Designing an antibody against an Arm DNA-binding domain

Our target is an Arm DNA-binding domain-containing protein from Sinorhizobium, possibly just one domain of it. The site spans several strands, nearby loops and a helix. Every structure and outcome here is a computer prediction, and real binding may differ.

Target sequence: MPINKLSDKQVRGIKKPGNHADGGNLYLRVRENGSKSFIVKATIDKNQREWTIGSYGSEEHQFSLAEARKRRDEIMAHLG

Starting antibody Fv: VH: EVQLVQSGAEVKKPGESLKISCKGSGYDFTDYDMHWVRQAPGQRLEWMGSINTETGQLAYNQKFKDRFVFSLDTSVSTAYLQISSLKAEDTAVYYCARDVNGTFAYWGQGTTVTVSS VL: DIQMTQSPSSVSASVGDRVTITCSASQGGSQFFNWYQQKPGKAPKLLIYHASNLQSGVPSRFSGSGSGTDFTLTISSLQPEDFATYYCQYNILMRGTFGGGTKLEIK

This is the structural model for those sequences.
């Protein structure tokens, strides 16, 4: 399955609200107010589950695309 | 300014129930998960569980799965902790904390609960 | 469930001392590891996030390090206002488990 489908330029520039897949269960969530965050979505025991990684950005407590992918990998490893 | 304001102190008898509120302001309430943390007098912090404020998805510390219920009213940006069948051992301060990018940078002021006969 | 083992449970030290507190998680994930300070009657205060990043407004004498499952909080030169209890935390999958705490007493 394709992974790492987004580019840094796309993440910075996407304005359409909704979930934009990067692959590997990682999504960029864009809200109506333009704020961006990374989430992981996976199906566990027939239920869709969602975990928030954190806000996109370069400031304190924020995540770059590369950092979000790293955290996605850690989350997915914990899921087994 | 981000604030989490909790409901006031409670004095209860064993067997009663209570509902603690935690109102978030200064941010979009559904953007950040809410956690509940307990601290009995003189004791360590205990993580109780959390709720995803957008989806309602729950995670419980196994210790707290039976008598403790997390809920939301997003129309008033409020998370709730309900404790039923109160026991003396439930005497503690209960905190809410907002999960910001994997950290608890913002905490409620705490709600002191005393359970005694 | 992730288990957190924090040590020591208490330490007594003098102003100017270097103090080291350690924490081990039953499962790894270094970027999900935080340190908090708590003074009596107050909510905890974030010090270090994602293992090694200093929270804004926290004095630079505090630092965090570690990898895998083993993490350390260091206070390089203890000050009187550092009397407090310190907690590590591992936060993943909506689960924000705390270590048992370290009570730091100042002579």
């Amino acid at each position: 399955m394709p992974i790492n489908k987004l580019s840094d330029k796309q993440v910075r520039g996407i304005k359409k609200p909704g979930n934009h897949a990067d692959g590997g269960n990682l999504y960029l969530r864009v809200r109506e107010n333009g704020s961006k965050s990374f989430i992981v979505k996976a199906t566990i025991d027939k239920n869709q589950r969602e975990w928030t990684i954190g806000s996109y950005g370069s400031e304190e407590h924020q995540f770059s695309l590369a950092e979000a992918r790293k955290r996605r990998d850690e989350i997915m490893a914990h899921l087994g | 300014e981000v604030q989490l304001v909790q409901s006031g102190a409670e004095v209860k008898k064993p067997g009663e129930s209570l509902k603690i509120s935690c109102k978030g302001s200064g941010y979009d309430f559904t953007d950040y998960d809410m956690h509940w943390v307990r601290q009995a007098p003189g004791q360590r912090l205990e993580w109780m569980g959390s709720i995803n404020t957008e989806t309602g998805q729950l995670a419980y510390n196994q210790k707290f799965k039976d008598r403790f219920v997390f809920s939301l009213d997003t129309s008033v940006s409020t998370a709730y902790l309900q404790i039923s069948s109160l026991k003396a051992e439930d005497t503690a301060v209960y905190y809410c904390a907002r999960d910001v990018n994997g950290t608890f940078a913002y905490w409620g002021q705490g709600t002191t609960v005393t359970v005694s006969s | 469930d992730i288990q957190m083992t924090q040590s020591p449970s208490s330490v007594s030290a003098s102003v100017g001392d270097r103090v080291t507190i350690t924490c081990s998680a039953s499962q790894g994930g270094s970027q999900f590891f935080n340190w908090y300070q708590q003074k009596p009657g107050k909510a905890p205060k974030l010090l270090i996030y994602h293992a090694s990043n200093l929270q804004s407004g926290v004095p630079s004498r505090f630092s965090g390090s570690g990898s895998g499952t083993d993490f350390t909080l260091t206070i390089s030169s203890l000050q009187p206002e550092d009397f407090a209890t310190y907690y590590c935390q591992y936060n993943i999958l909506m689960r924000g488990t705390f270590g048992g705490g370290t009570k730091l007493e100042i002579k």

Numbering is sequential along each chain. The heavy-chain loops face target R29, R31, R49 and E50 on the strands. The light chain meets target W51 and the helix from R71 to L79, and both chains reach target H61. We compare each variant with the reference, the best design so far.

1. With heavy-chain D31N and light-chain Q55T, predicted binding is about the same. Heavy-chain N31 replaces a salt bridge to target R31 with a hydrogen bond and packing, while light-chain T55 gives up a hydrogen bond to target H61. Neither bond appears essential, though the effects could offset each other. The reference stays.

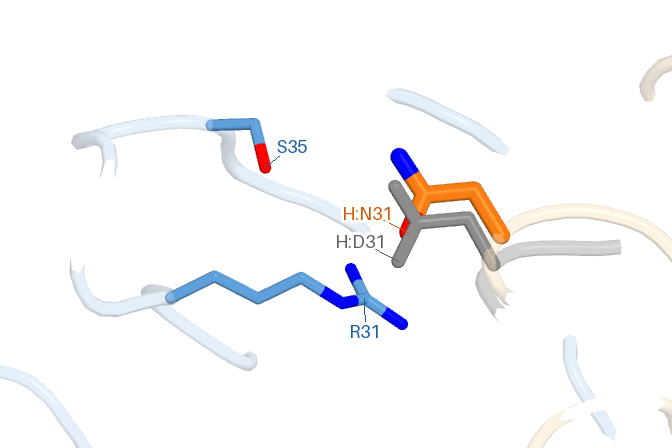
Heavy-chain D31N near target R31 and S35, with the old side chain gray, the new one orange and target residues blue. Throughout, dashed lines are the polar contacts of just the one model drawn; some don't hold up in repeat predictions, and the text doesn't count them.

2. Heavy-chain D31Y makes predicted binding stronger and becomes the reference. The salt bridge goes, but the tyrosine lies against target R31 and hydrogen-bonds to target N33. An aromatic face against arginine may be worth more here than an exposed charge pair.

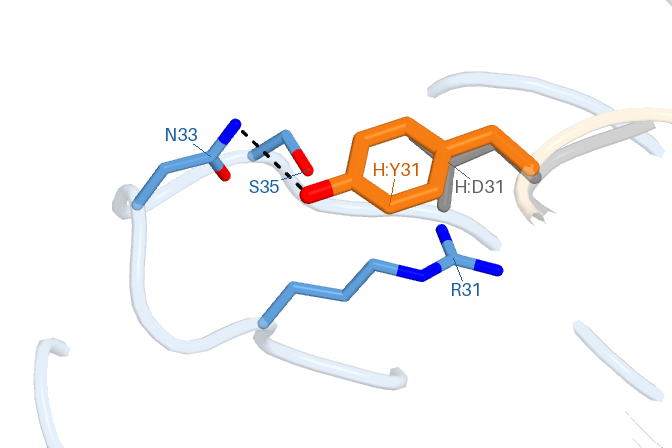
Heavy-chain D31Y beside target R31, N33 and S35.

3. For heavy-chain E54D with light-chain I92V, predicted binding is weaker, so we keep neither. Heavy-chain D54 still pairs with target R29 and R31, but sits near the like-charged target E50. Light-chain V92 keeps target H78 and loses I75. Either shortening could be responsible.

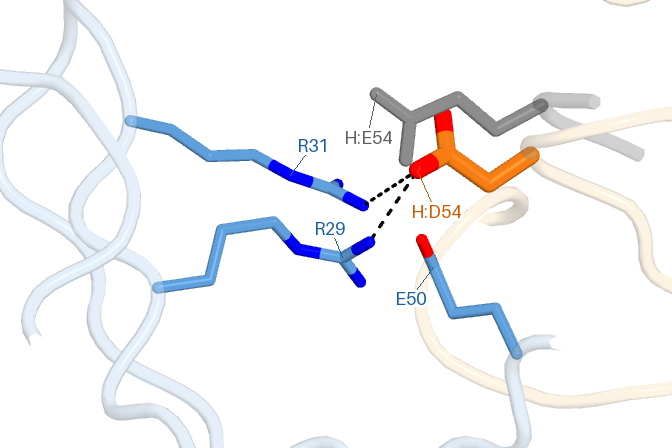
Heavy-chain E54D with target R29, R31 and E50.

4. Heavy-chain Q57P with light-chain Y49V gives much weaker predicted binding, and no reliable placement of the antibody. In the reference, the glutamine lies against target R49 and hydrogen-bonds to the E50 backbone, while the tyrosine covers target E60 and H61. Proline lacks that polar group and valine lacks the ring, so the discarded pair may undermine both patches.

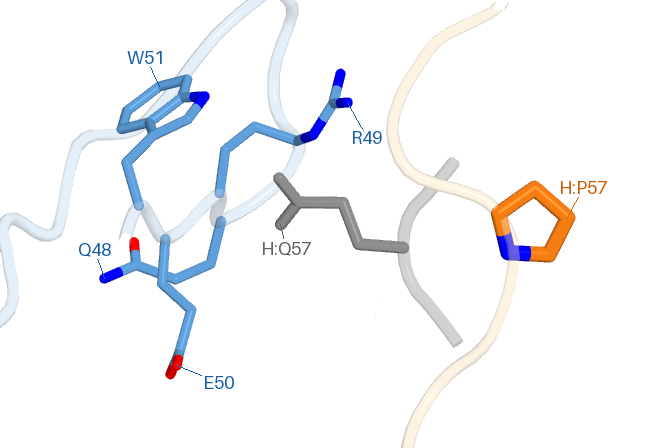
Heavy-chain Q57P, overlaid on the earlier design's pose, with target Q48, R49, E50 and W51.

5. Light-chain F32W leaves predicted binding essentially unchanged. The larger ring stays on target R71, trades F63 for I75 and adds a hydrogen bond to E74. This looks like an even exchange, and phenylalanine remains.

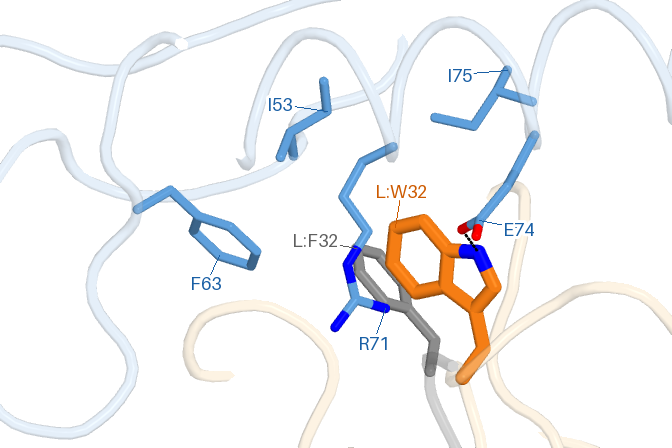
Light-chain F32W among target I53, F63, R71, E74 and I75.

6. Predicted binding is weaker with heavy-chain Q57E, which we leave behind. Glutamate gains a salt bridge to target R49 but loses the hydrogen bond to the E50 backbone. Glutamine's amide can donate to a backbone carbonyl and a carboxylate cannot, which may outweigh the new charge pair.

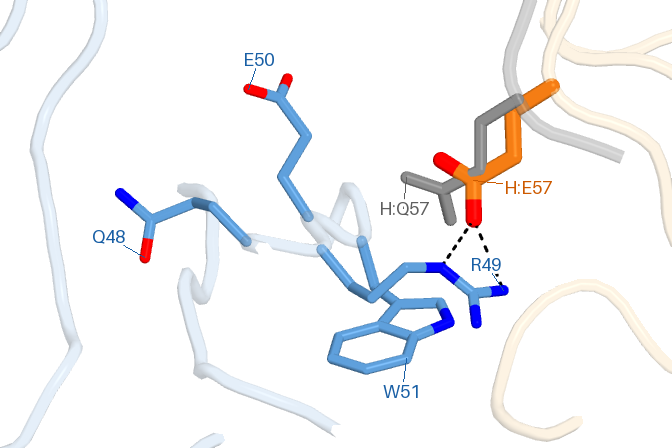
Heavy-chain Q57E beside target Q48, R49, E50 and W51.

7. Light-chain L93Y makes predicted binding much weaker, and the complex is too uncertain to read. The leucine, which we retain, nestles among target W51, H78 and L79. A rigid ring with a polar tip is probably a poor match for this largely hydrophobic spot.

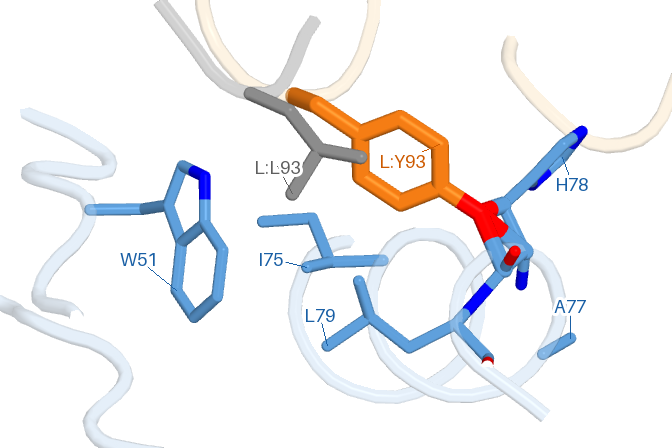
Light-chain L93Y with target W51, I75, A77, H78 and L79.

8. With light-chain I92H, predicted binding is also much weaker, again without a dependable pose. Isoleucine rests on target I75 and H78, and a flat, polar imidazole presumably cannot replace that branched hydrocarbon. Isoleucine stays.

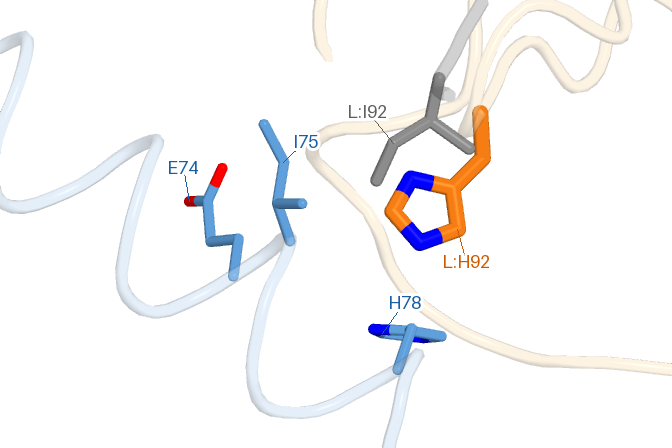
Light-chain I92H near target E74, I75 and H78.

9. Heavy-chain V100K gives stronger predicted binding and is our new reference. Valine only grazes target H61, and lysine only grazes S55 and H61. These contacts do not explain the gain.

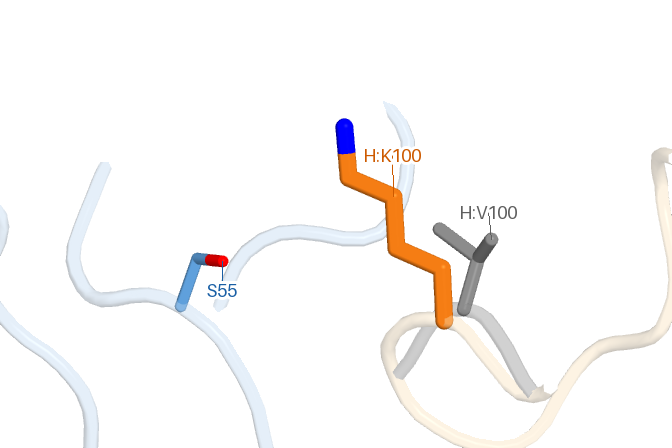
Heavy-chain V100K near target S55.

10. Combining heavy-chain D28T and K100Y makes predicted binding stronger again, and both carry forward. Heavy-chain position 28 loses a faint contact with target N33, while the new tyrosine settles against target H61. Ring-to-ring packing is a plausible benefit, but we cannot separate it from removing the aspartate.

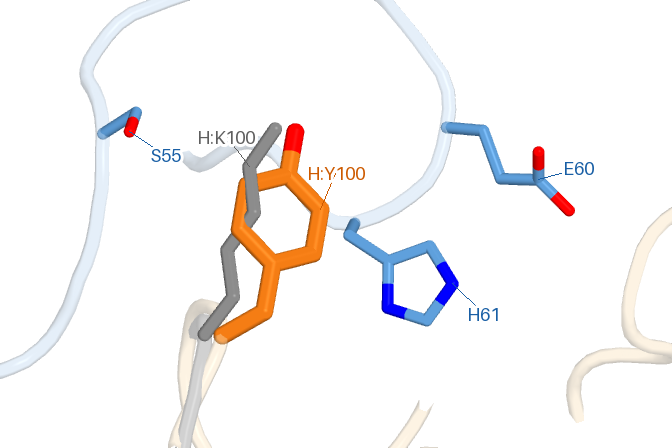
Heavy-chain K100Y with target S55, E60 and H61.

11. Heavy-chain T103V with light-chain Y49F yields weaker predicted binding and is dropped. Each substitution removes a hydroxyl. The valine still touches target H61 but loses threonine's hydrogen bond to it, while the phenylalanine keeps its contacts with target E60 and H61. This polar loop may prefer polar partners, though we cannot say which hydroxyl matters.

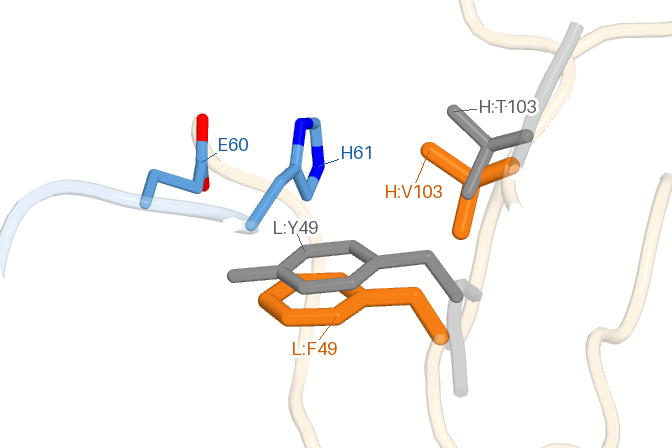
Light-chain Y49F and heavy-chain T103V around target E60 and H61.

12. With heavy-chain T55I and light-chain M94Q, predicted binding is stronger, and the reference takes both. Isoleucine rests against target E50, which threonine hardly reached, and the heavy-chain L58 backbone gains a hydrogen bond to target R49. Glutamine gives up methionine's packing on target W51. A closer fit along the strand may explain the result, but neither substitution is tested alone.

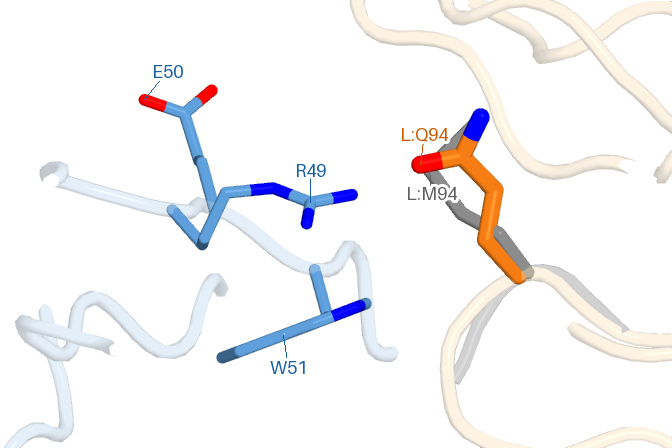
Light-chain M94Q beside target R49, E50 and W51.

13. Heavy-chain Y100W with light-chain Y49W makes predicted binding much weaker. Both tryptophans touch target H61, but the light-chain one loses target E60, and heavy-chain N101 no longer packs against target S55. Two larger rings may crowd this loop, so we keep the tyrosines.

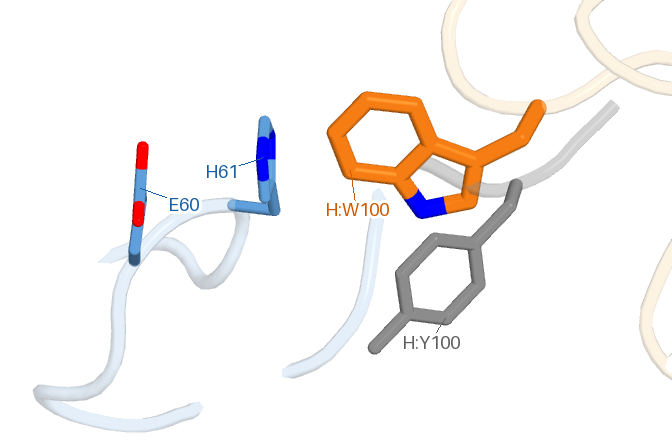
Heavy-chain Y100W with target E60 and H61.

14. For light-chain G29N with L93F, predicted binding is much weaker, and the reference stands. The asparagine merely brushes target E74 and H78. The phenylalanine keeps target W51 and L79, leaves H78 and reaches V40, A42, I44 and I75. The pose shifts, and heavy-chain Q57 loses its hydrogen bond to target R49, so local gains may come at the expense of the overall fit.

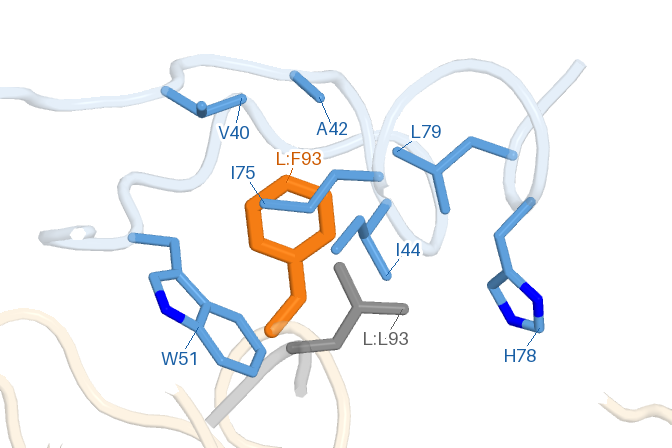
Light-chain L93F among target V40, A42, I44, W51, I75, H78 and L79.

15. Light-chain G29T with L93F likewise gives much weaker predicted binding and is set aside. Threonine makes only glancing contact with target E74 and H78. The ring keeps leucine's partners and adds target I75, yet heavy-chain N101 loses contacts with target S55. Together with L93Y, this suggests that aromatic rings fit poorly here, although both phenylalanine variants also lose a flexible glycine.

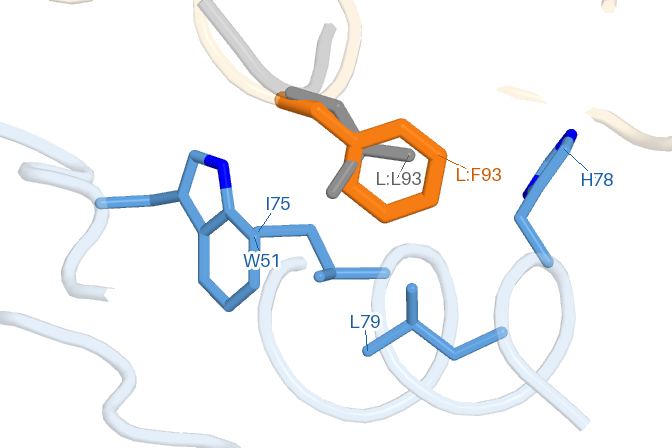
Light-chain L93F with target W51, I75, H78 and L79.

16. Heavy-chain I55P makes predicted binding weaker, so isoleucine stays. Proline still touches target E50, but neighbouring heavy-chain E54 loses its salt bridges to target R29 and R31. The constrained backbone probably moves the glutamate out of position.

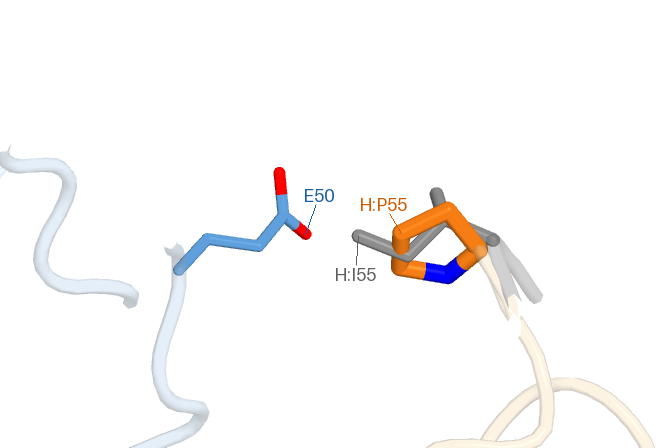
Heavy-chain I55P beside target E50.

The best design is variant 12, carrying heavy-chain D28T, D31Y, T55I and V100Y with light-chain M94Q. Its interface is modelled confidently, and its predicted binding is much stronger than at the start.

Final sequence: VH: EVQLVQSGAEVKKPGESLKISCKGSGYTFTYYDMHWVRQAPGQRLEWMGSINTEIGQLAYNQKFKDRFVFSLDTSVSTAYLQISSLKAEDTAVYYCARDYNGTFAYWGQGTTVTVSS VL: DIQMTQSPSSVSASVGDRVTITCSASQGGSQFFNWYQQKPGKAPKLLIYHASNLQSGVPSRFSGSGSGTDFTLTISSLQPEDFATYYCQYNILQRGTFGGGTKLEIK

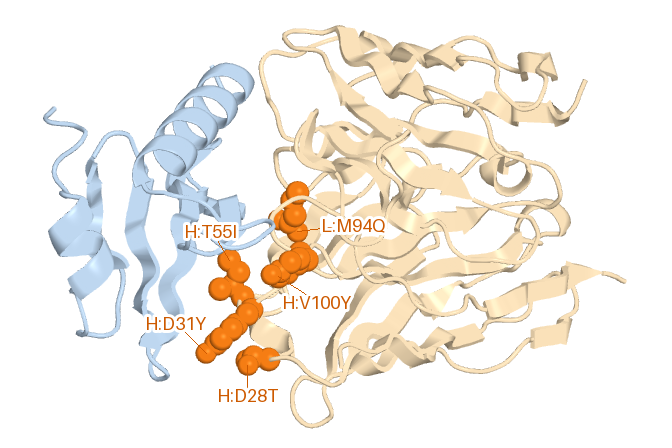
The final complex, with the target pale blue, the antibody pale orange and side chains that differ from the start as orange spheres.

So what does this target want? Along its strands, the predictions favor a heavy-chain tyrosine at 31 against target R31, and an acidic side chain at 54 that reaches target R29 and R31. They favor heavy-chain glutamine at 57 to bond with the target backbone, and isoleucine over proline at 55.

Around target H61, they favor moderate-sized rings and polar groups: heavy-chain Y100, N101 and T103, with light-chain Y49. Much of that evidence comes from paired substitutions. Toward the helix and target W51, they favor aliphatic side chains, light-chain I92 and L93, while light-chain position 32 accepts phenylalanine or tryptophan.

The predictions argue against aromatic rings at light-chain 92 and 93, prolines in the heavy-chain loop facing target E50, and enlarging both tyrosines around target H61. They also warn against trading the backbone hydrogen bond of heavy-chain Q57 for a salt bridge.